The target was a CYTH domain-containing protein from Rhodocyclaceae bacterium.

Target sequence: MPIEIERKYLVQDANVVAGLGGDRIVQGYAVKERGHMSVRVRIFEDREAAFLTLKSPLQGLRRDEYEYPIPIDDARVMLTNHCNHRIVRKTRYQVFAHGQCFEIDVFDGVHRGLVIAELELRDEHQRVVRPHWLGEEVSDDRRYGNFSLALQERAHLLAVQGCSDGPGTRAGEFAA

Starting minibinder sequence: MRRVRMAMLRVPADPDDPDDEGERLLIYLPRDDGTYNVIEIFMANGFSRMRRRRATPDDERAIARALAQ

A model of the two together, with the target as the first chain:
Amino acid sequence: MPIEIERKYLVQDANVVAGLGGDRIVQGYAVKERGHMSVRVRIFEDREAAFLTLKSPLQGLRRDEYEYPIPIDDARVMLTNHCNHRIVRKTRYQVFAHGQCFEIDVFDGVHRGLVIAELELRDEHQRVVRPHWLGEEVSDDRRYGNFSLALQERAHLLAVQGCSDGPGTRAGEFAA
Amino acid sequence: MRRVRMAMLRVPADPDDPDDEGERLLIYLPRDDGTYNVIEIFMANGFSRMRRRRATPDDERAIARALAQ
């Protein structure tokens, strides 16, 4: 059974990705229920590749992950019709530091200005050597989970279309 | 040209069926030959359990209804 172990950090110097080529991502959540497997659709726009990803609930830093390539046209239909606007857009960069490969996501839309680094670990006890641009660890902070960010995008979209504001929606800006 | 699409179906629990496996989410993944693989996600008891299988004729009828809207 494939296991994903990762840590998540805020990035305190966004210049870390300056001049790098990134991969644009659109992803949405078809199923995300507490205590159950999530169902996520992701398109890598610059590669024109799409994936269906199933993840178990997080236990500490660990979760089971199953990933299936799917036809990109099906992914587009699923994002439009089956994710209920729970969609986030970001550009992902790979940055190597101290022999570690960080995936740095630069978010768009309501979350413009948010930059998050993820580091996949071999095991939960792996020591992380922190580059200077790495900020606060937010691995347990649900506010920075991609699903939570997608819910805020949905709430903003509904507000713009004249629907009621979603409960708990804040302005799309995180305080410094 | 006709396009084979993936589909999802939530199957409710049937407590009156002694063989019931509880609520399931079925994900239908199209194959190149137009048939489907099925991923079953079992929603009971909070553990992530899944089963992979080929679609049966009953599954194919359910898929056709789901895609017809």

Nothing was measured experimentally, and all structures and binding effects are model predictions.

## Design 1

G46A/M50P scored above the starting binder and became the baseline. Both positions lie in a binder loop. G46 had only grazed target G35, whereas alanine packed against target H36 and P57. Proline kept methionine's contact with target Y66 and added M37 and L54. Binder F47 gained target S56, P57 and Q59, while binder I39 lost target L54 and binder S48 lost target M37. A stiffer loop may have fitted this surface better, though neither replacement was tested alone.

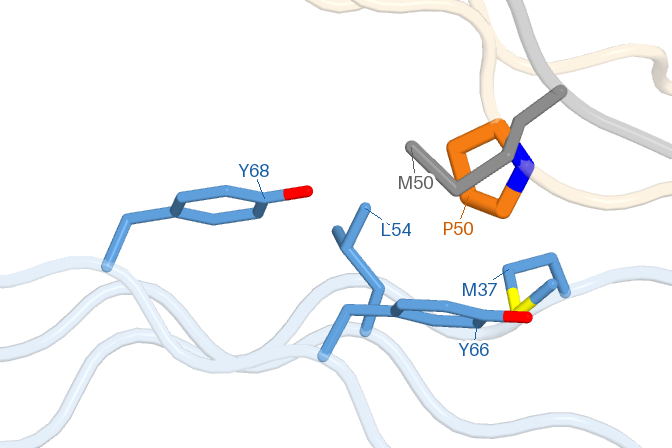
M50P beside target M37, L54, Y66 and Y68, with the old side chain gray, the new one orange and target residues blue. The close-ups each come from a single predicted structure, whose polar contacts are dashed; the discussion ignores those that don't recur across predictions.

## Design 2

The predicted effect of I39M was negative. Isoleucine, in the binder's third strand, had rested on target Y68, and the variant could not be placed reliably. Flexible methionine may support the strand less well than a β-branched residue.

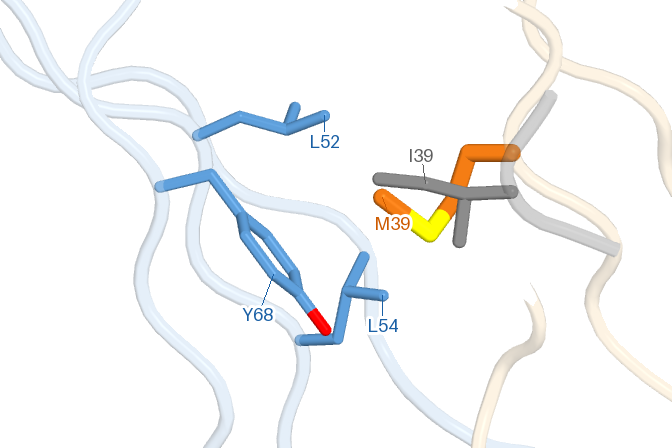
I39M near target L52, L54 and Y68.

## Design 3

I39L/M43T underperformed the baseline in silico. No dependable binding mode emerged. Leucine removed the β-branch from the residue facing target Y68, and threonine shortened a binder loop residue that had packed and formed a backbone hydrogen bond with target H36. Either could have been responsible.

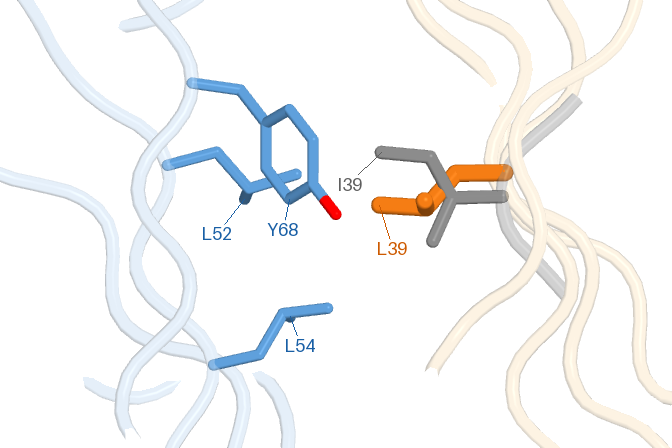
I39L near target L52, L54 and Y68.

## Design 4

M43E/P50V scored far below the baseline. The model could not settle on a complex. Glutamate introduced charge where methionine had lain against target H36, and valine removed the rigid ring that had met target M37, L54 and Y66.

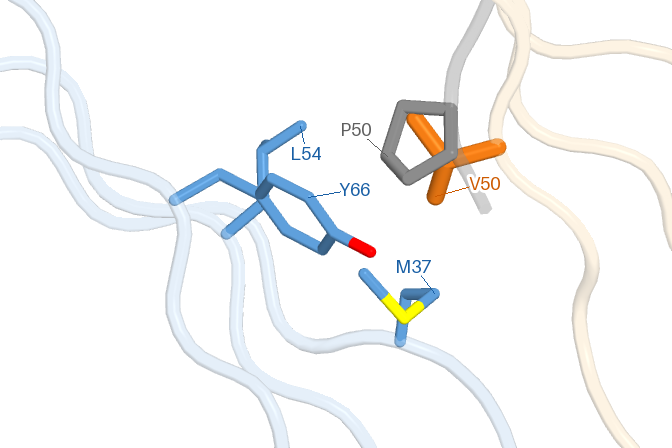
P50V beside target M37, L54 and Y66.

## Design 5

For R49P, the predicted effect was positive, and it joined the baseline. Both arginine and proline packed on target Y66, so no new contact explained the gain. A second consecutive proline may have held the binder loop in a suitable shape.

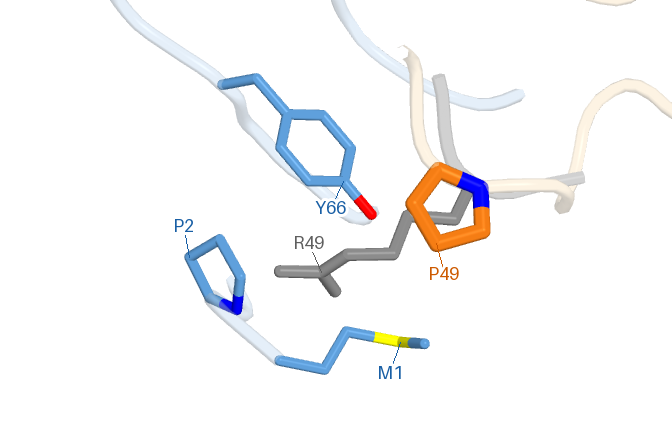
R49P with target M1, P2 and Y66.

## Design 6

V4K/V38A outperformed the baseline in silico and was carried forward. Neither binder position, one in a loop and one in the third strand, touched the target consistently before or after. The contacts left this gain unexplained.

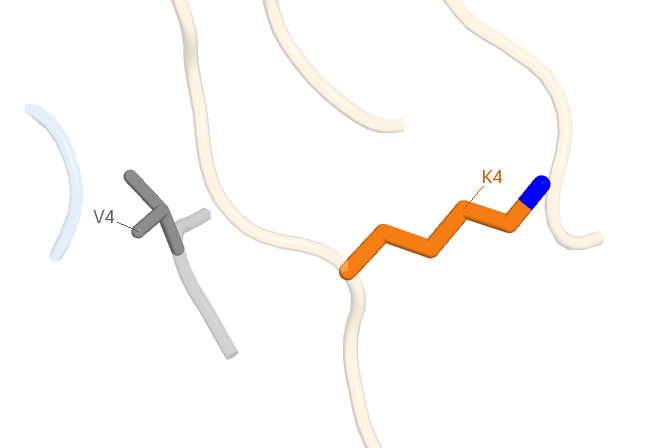
V4K, with the old binder overlaid on the new pose and no target residue near enough to draw.

## Design 7

R10L/L25F/I39W had a strongly negative predicted effect. Its position on the target was uncertain. Leucine removed the charge behind a salt bridge from the binder's first strand to target E33. Aromatic rings replaced binder L25, which had brushed target V31 and V39 from the second strand, and binder I39, next to target Y68. Lost charge pairing or crowding could each have contributed.

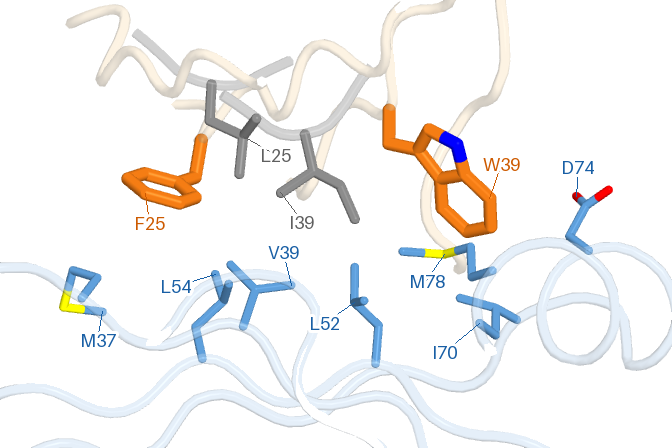
I39W and L25F among target M37, V39, L52, L54, I70, D74 and M78.

## Design 8

L29I/P30H/D58E scored above the baseline and replaced it. In the binder's second strand, isoleucine kept leucine's contacts with target I70 and D74 and added P71. Proline had only packed on target D74, while histidine also made backbone and side-chain hydrogen bonds to it. Unlike proline, histidine has hydrogen-bond donors that suit a carboxylate. Binder position 58, in a helix, stayed off the interface, and binder P50 regained a contact with target M37 that had lapsed.

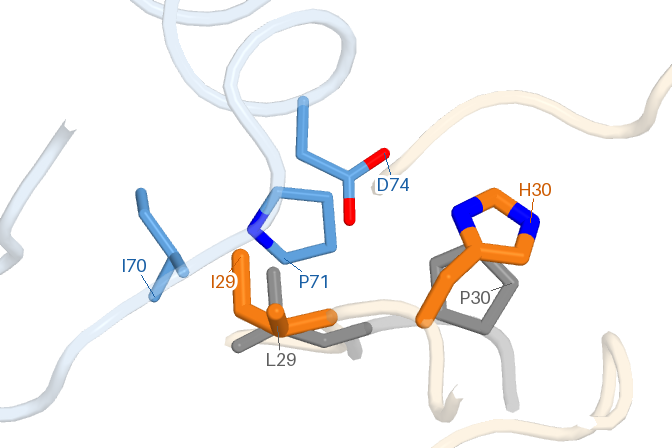
L29I and P30H beside target I70, P71 and D74.

## Design 9

In silico, A46P/F47A underperformed by a wide margin. In the binder loop, proline retained target H36 but lost P57, and alanine gave up the phenyl ring's packing on target S56, P57 and Q59. Farther away, binder I29 lost target P71 and D74, and binder H30 lost its backbone hydrogen bond. The loop may help seat the whole binder.

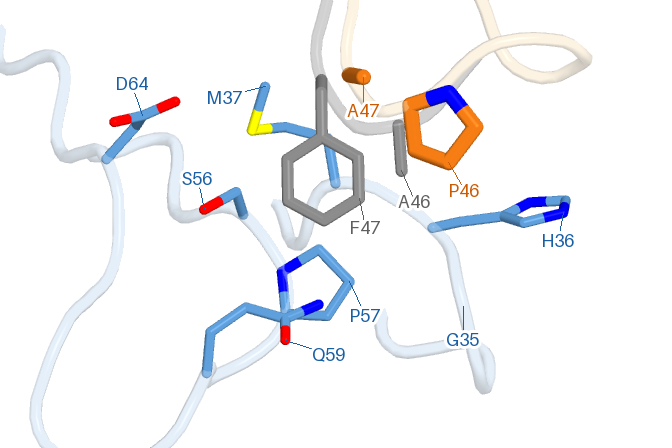
A46P and F47A near target G35, H36, M37, S56, P57, Q59 and D64.

## Design 10

R10H/F47Y/P50Y scored well below the baseline. No trustworthy complex was obtained. Histidine, shorter and mostly neutral, was a poor substitute for arginine opposite target E33. One tyrosine added a hydroxyl to the ring on target S56, P57 and Q59, and the other put bulk where proline had fitted against target M37, L54 and Y66. Their effects could not be separated.

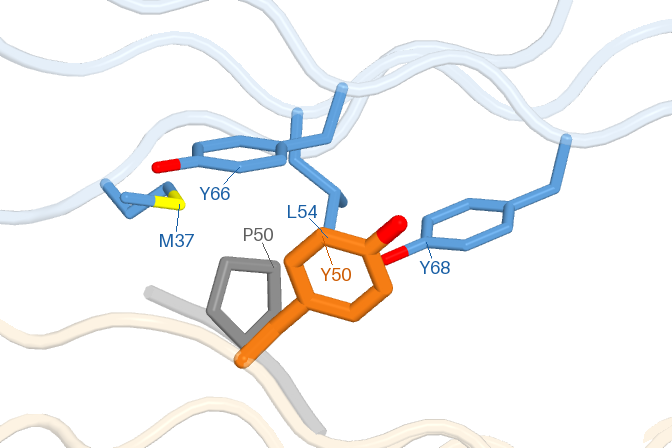
P50Y overlaid on the earlier design's pose, with target M37, L54, Y66 and Y68.

## Design 11

The predicted effect of M6V/M8L was sharply negative. Binder loop residue M6 had spanned target D74, V77, M78 and H82, but valine reached only D74 and M78. In the first strand, leucine kept target H82 and lost A30. Binder L25 gained target V31, but binder I29 lost target P71 and binder H30 lost a hydrogen bond to target D74. Methionine's reach probably mattered along this target helix.

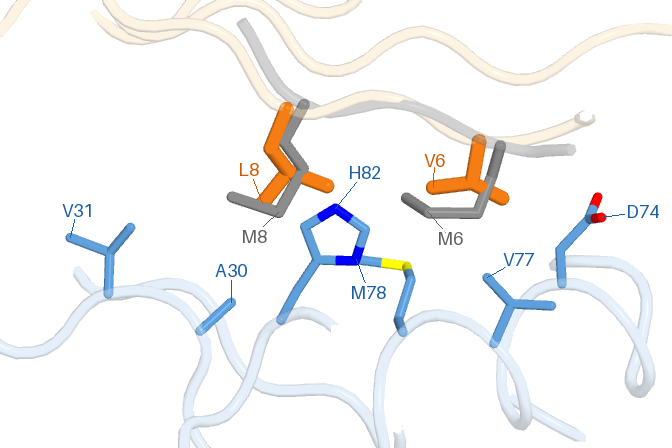
M6V and M8L near target A30, V31, D74, V77, M78 and H82.

## Design 12

R3L/M43H greatly underperformed the baseline in silico. The binder's placement became unreliable. Leucine could not reproduce the salt bridge from binder loop residue R3 to target D73, and histidine put a polar ring in place of the methionine against target H36.

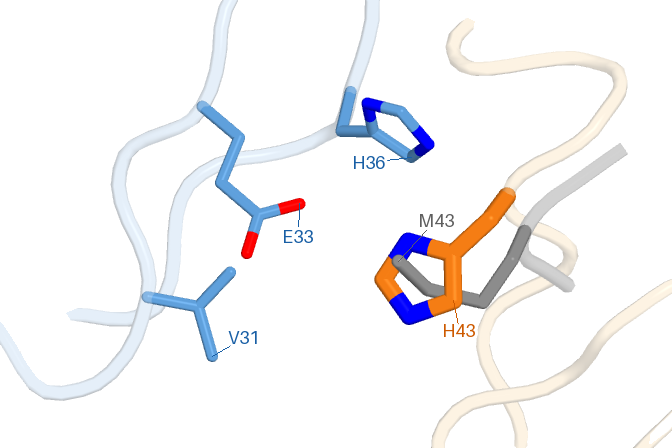
M43H near target V31, E33 and H36.

## Design 13

M43L scored below the baseline. Leucine still packed on target H36, but the backbone hydrogen bond disappeared. Binder I27 lost target V39 and binder I29 lost target D74, although binder P50 gained target Y68. Hydrophobicity alone seemed insufficient, and unbranched methionine may position the loop better.

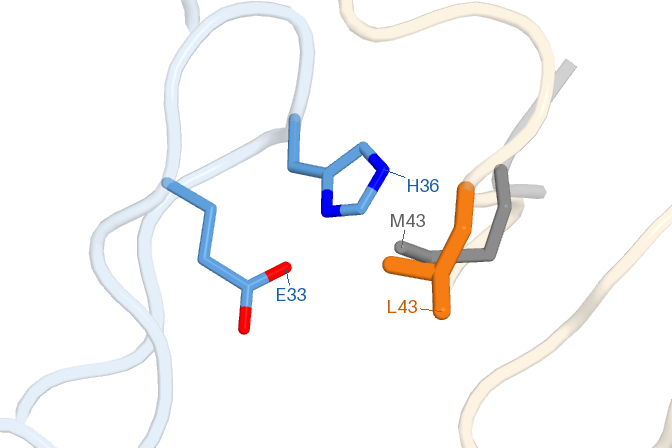
M43L beside target E33 and H36.

## Design 14

With R10A/F47Y, the predicted effect was negative. Alanine abolished the salt bridge to target E33, while tyrosine preserved packing on target S56, P57 and Q59. Binder I29 also lost target D74. The missing salt bridge was the likelier cause, but a cost from the hydroxyl could not be excluded.

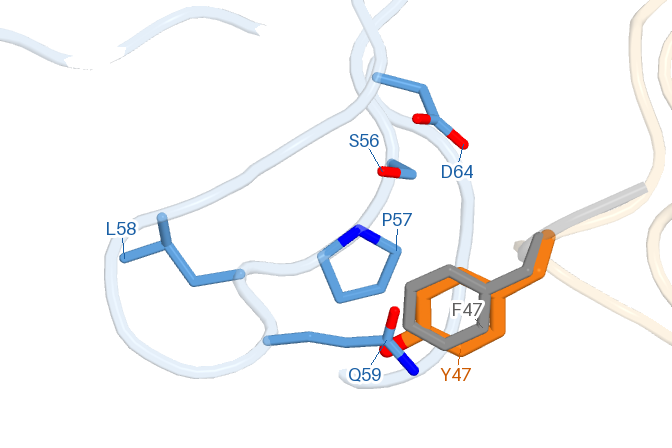
F47Y with target S56, P57, L58, Q59 and D64.

## Design 15

The reversion H30P underperformed in silico. Proline packed on target P71 and lost all of histidine's interactions with target D74. Binder R3 and R5 formed salt bridges to D74 instead. Binder M6 traded target V77 and H82 for I70, and binder M8 lost target A30. This single replacement supported a contribution from histidine itself, probably through hydrogen bonding.

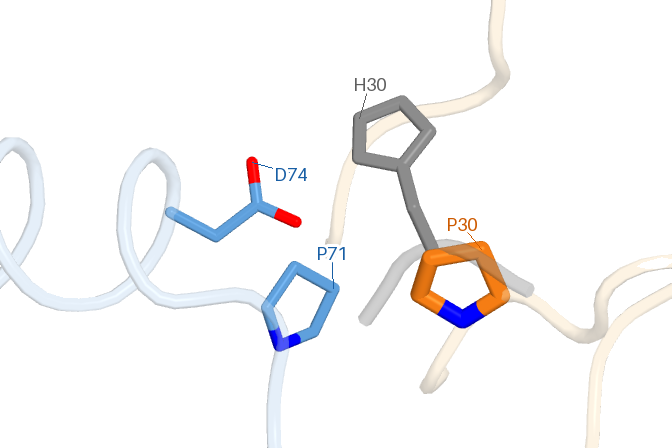
H30P beside target P71 and D74.

## Overall result

Design 8 was the best, carrying V4K/L29I/P30H/V38A/G46A/R49P/M50P/D58E. It scored far above the starting binder, and its interface was predicted with confidence.

Final sequence: MRRKRMAMLRVPADPDDPDDEGERLLIYIHRDDGTYNAIEIFMANAFSPPRRRRATPEDERAIARALAQ

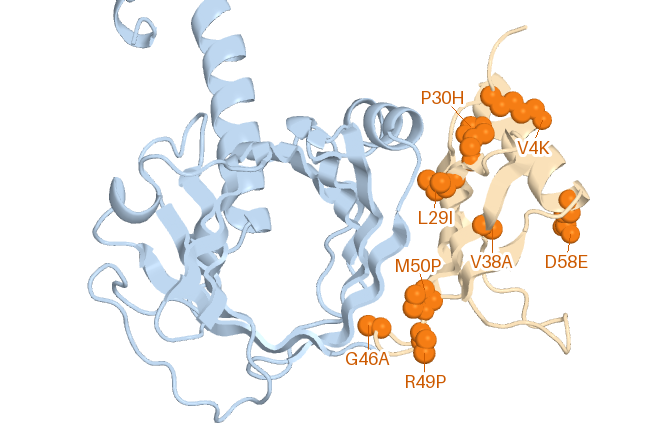
The final complex, with the target pale blue, the binder pale orange and side chains that differ from the start as orange spheres.

The predictions favored a hydrophobic binder face, with isoleucines at 27, 29, 39 and 41 covering target M37, V39, L52, L54, Y68, I70 and P71. Long methionines suited binder positions 6 and 8, near target A30 and the V77–H82 stretch, and position 43, against target H36. In the same loop as M43, the preferred set was a small A46, an aromatic F47 on target S56, P57 and Q59, and prolines at 49 and 50 on target Y66. Target D73, E33 and D74 were matched by binder R3, R10 and the hydrogen-bonding H30, respectively.

The predictions disfavored proline at binder position 30 and even conservative replacements of I39 or M43. Designs that removed either of those arginines, shortened M6 and M8, or replaced F47 or P50 also scored lower, although those changes were only tested in combinations.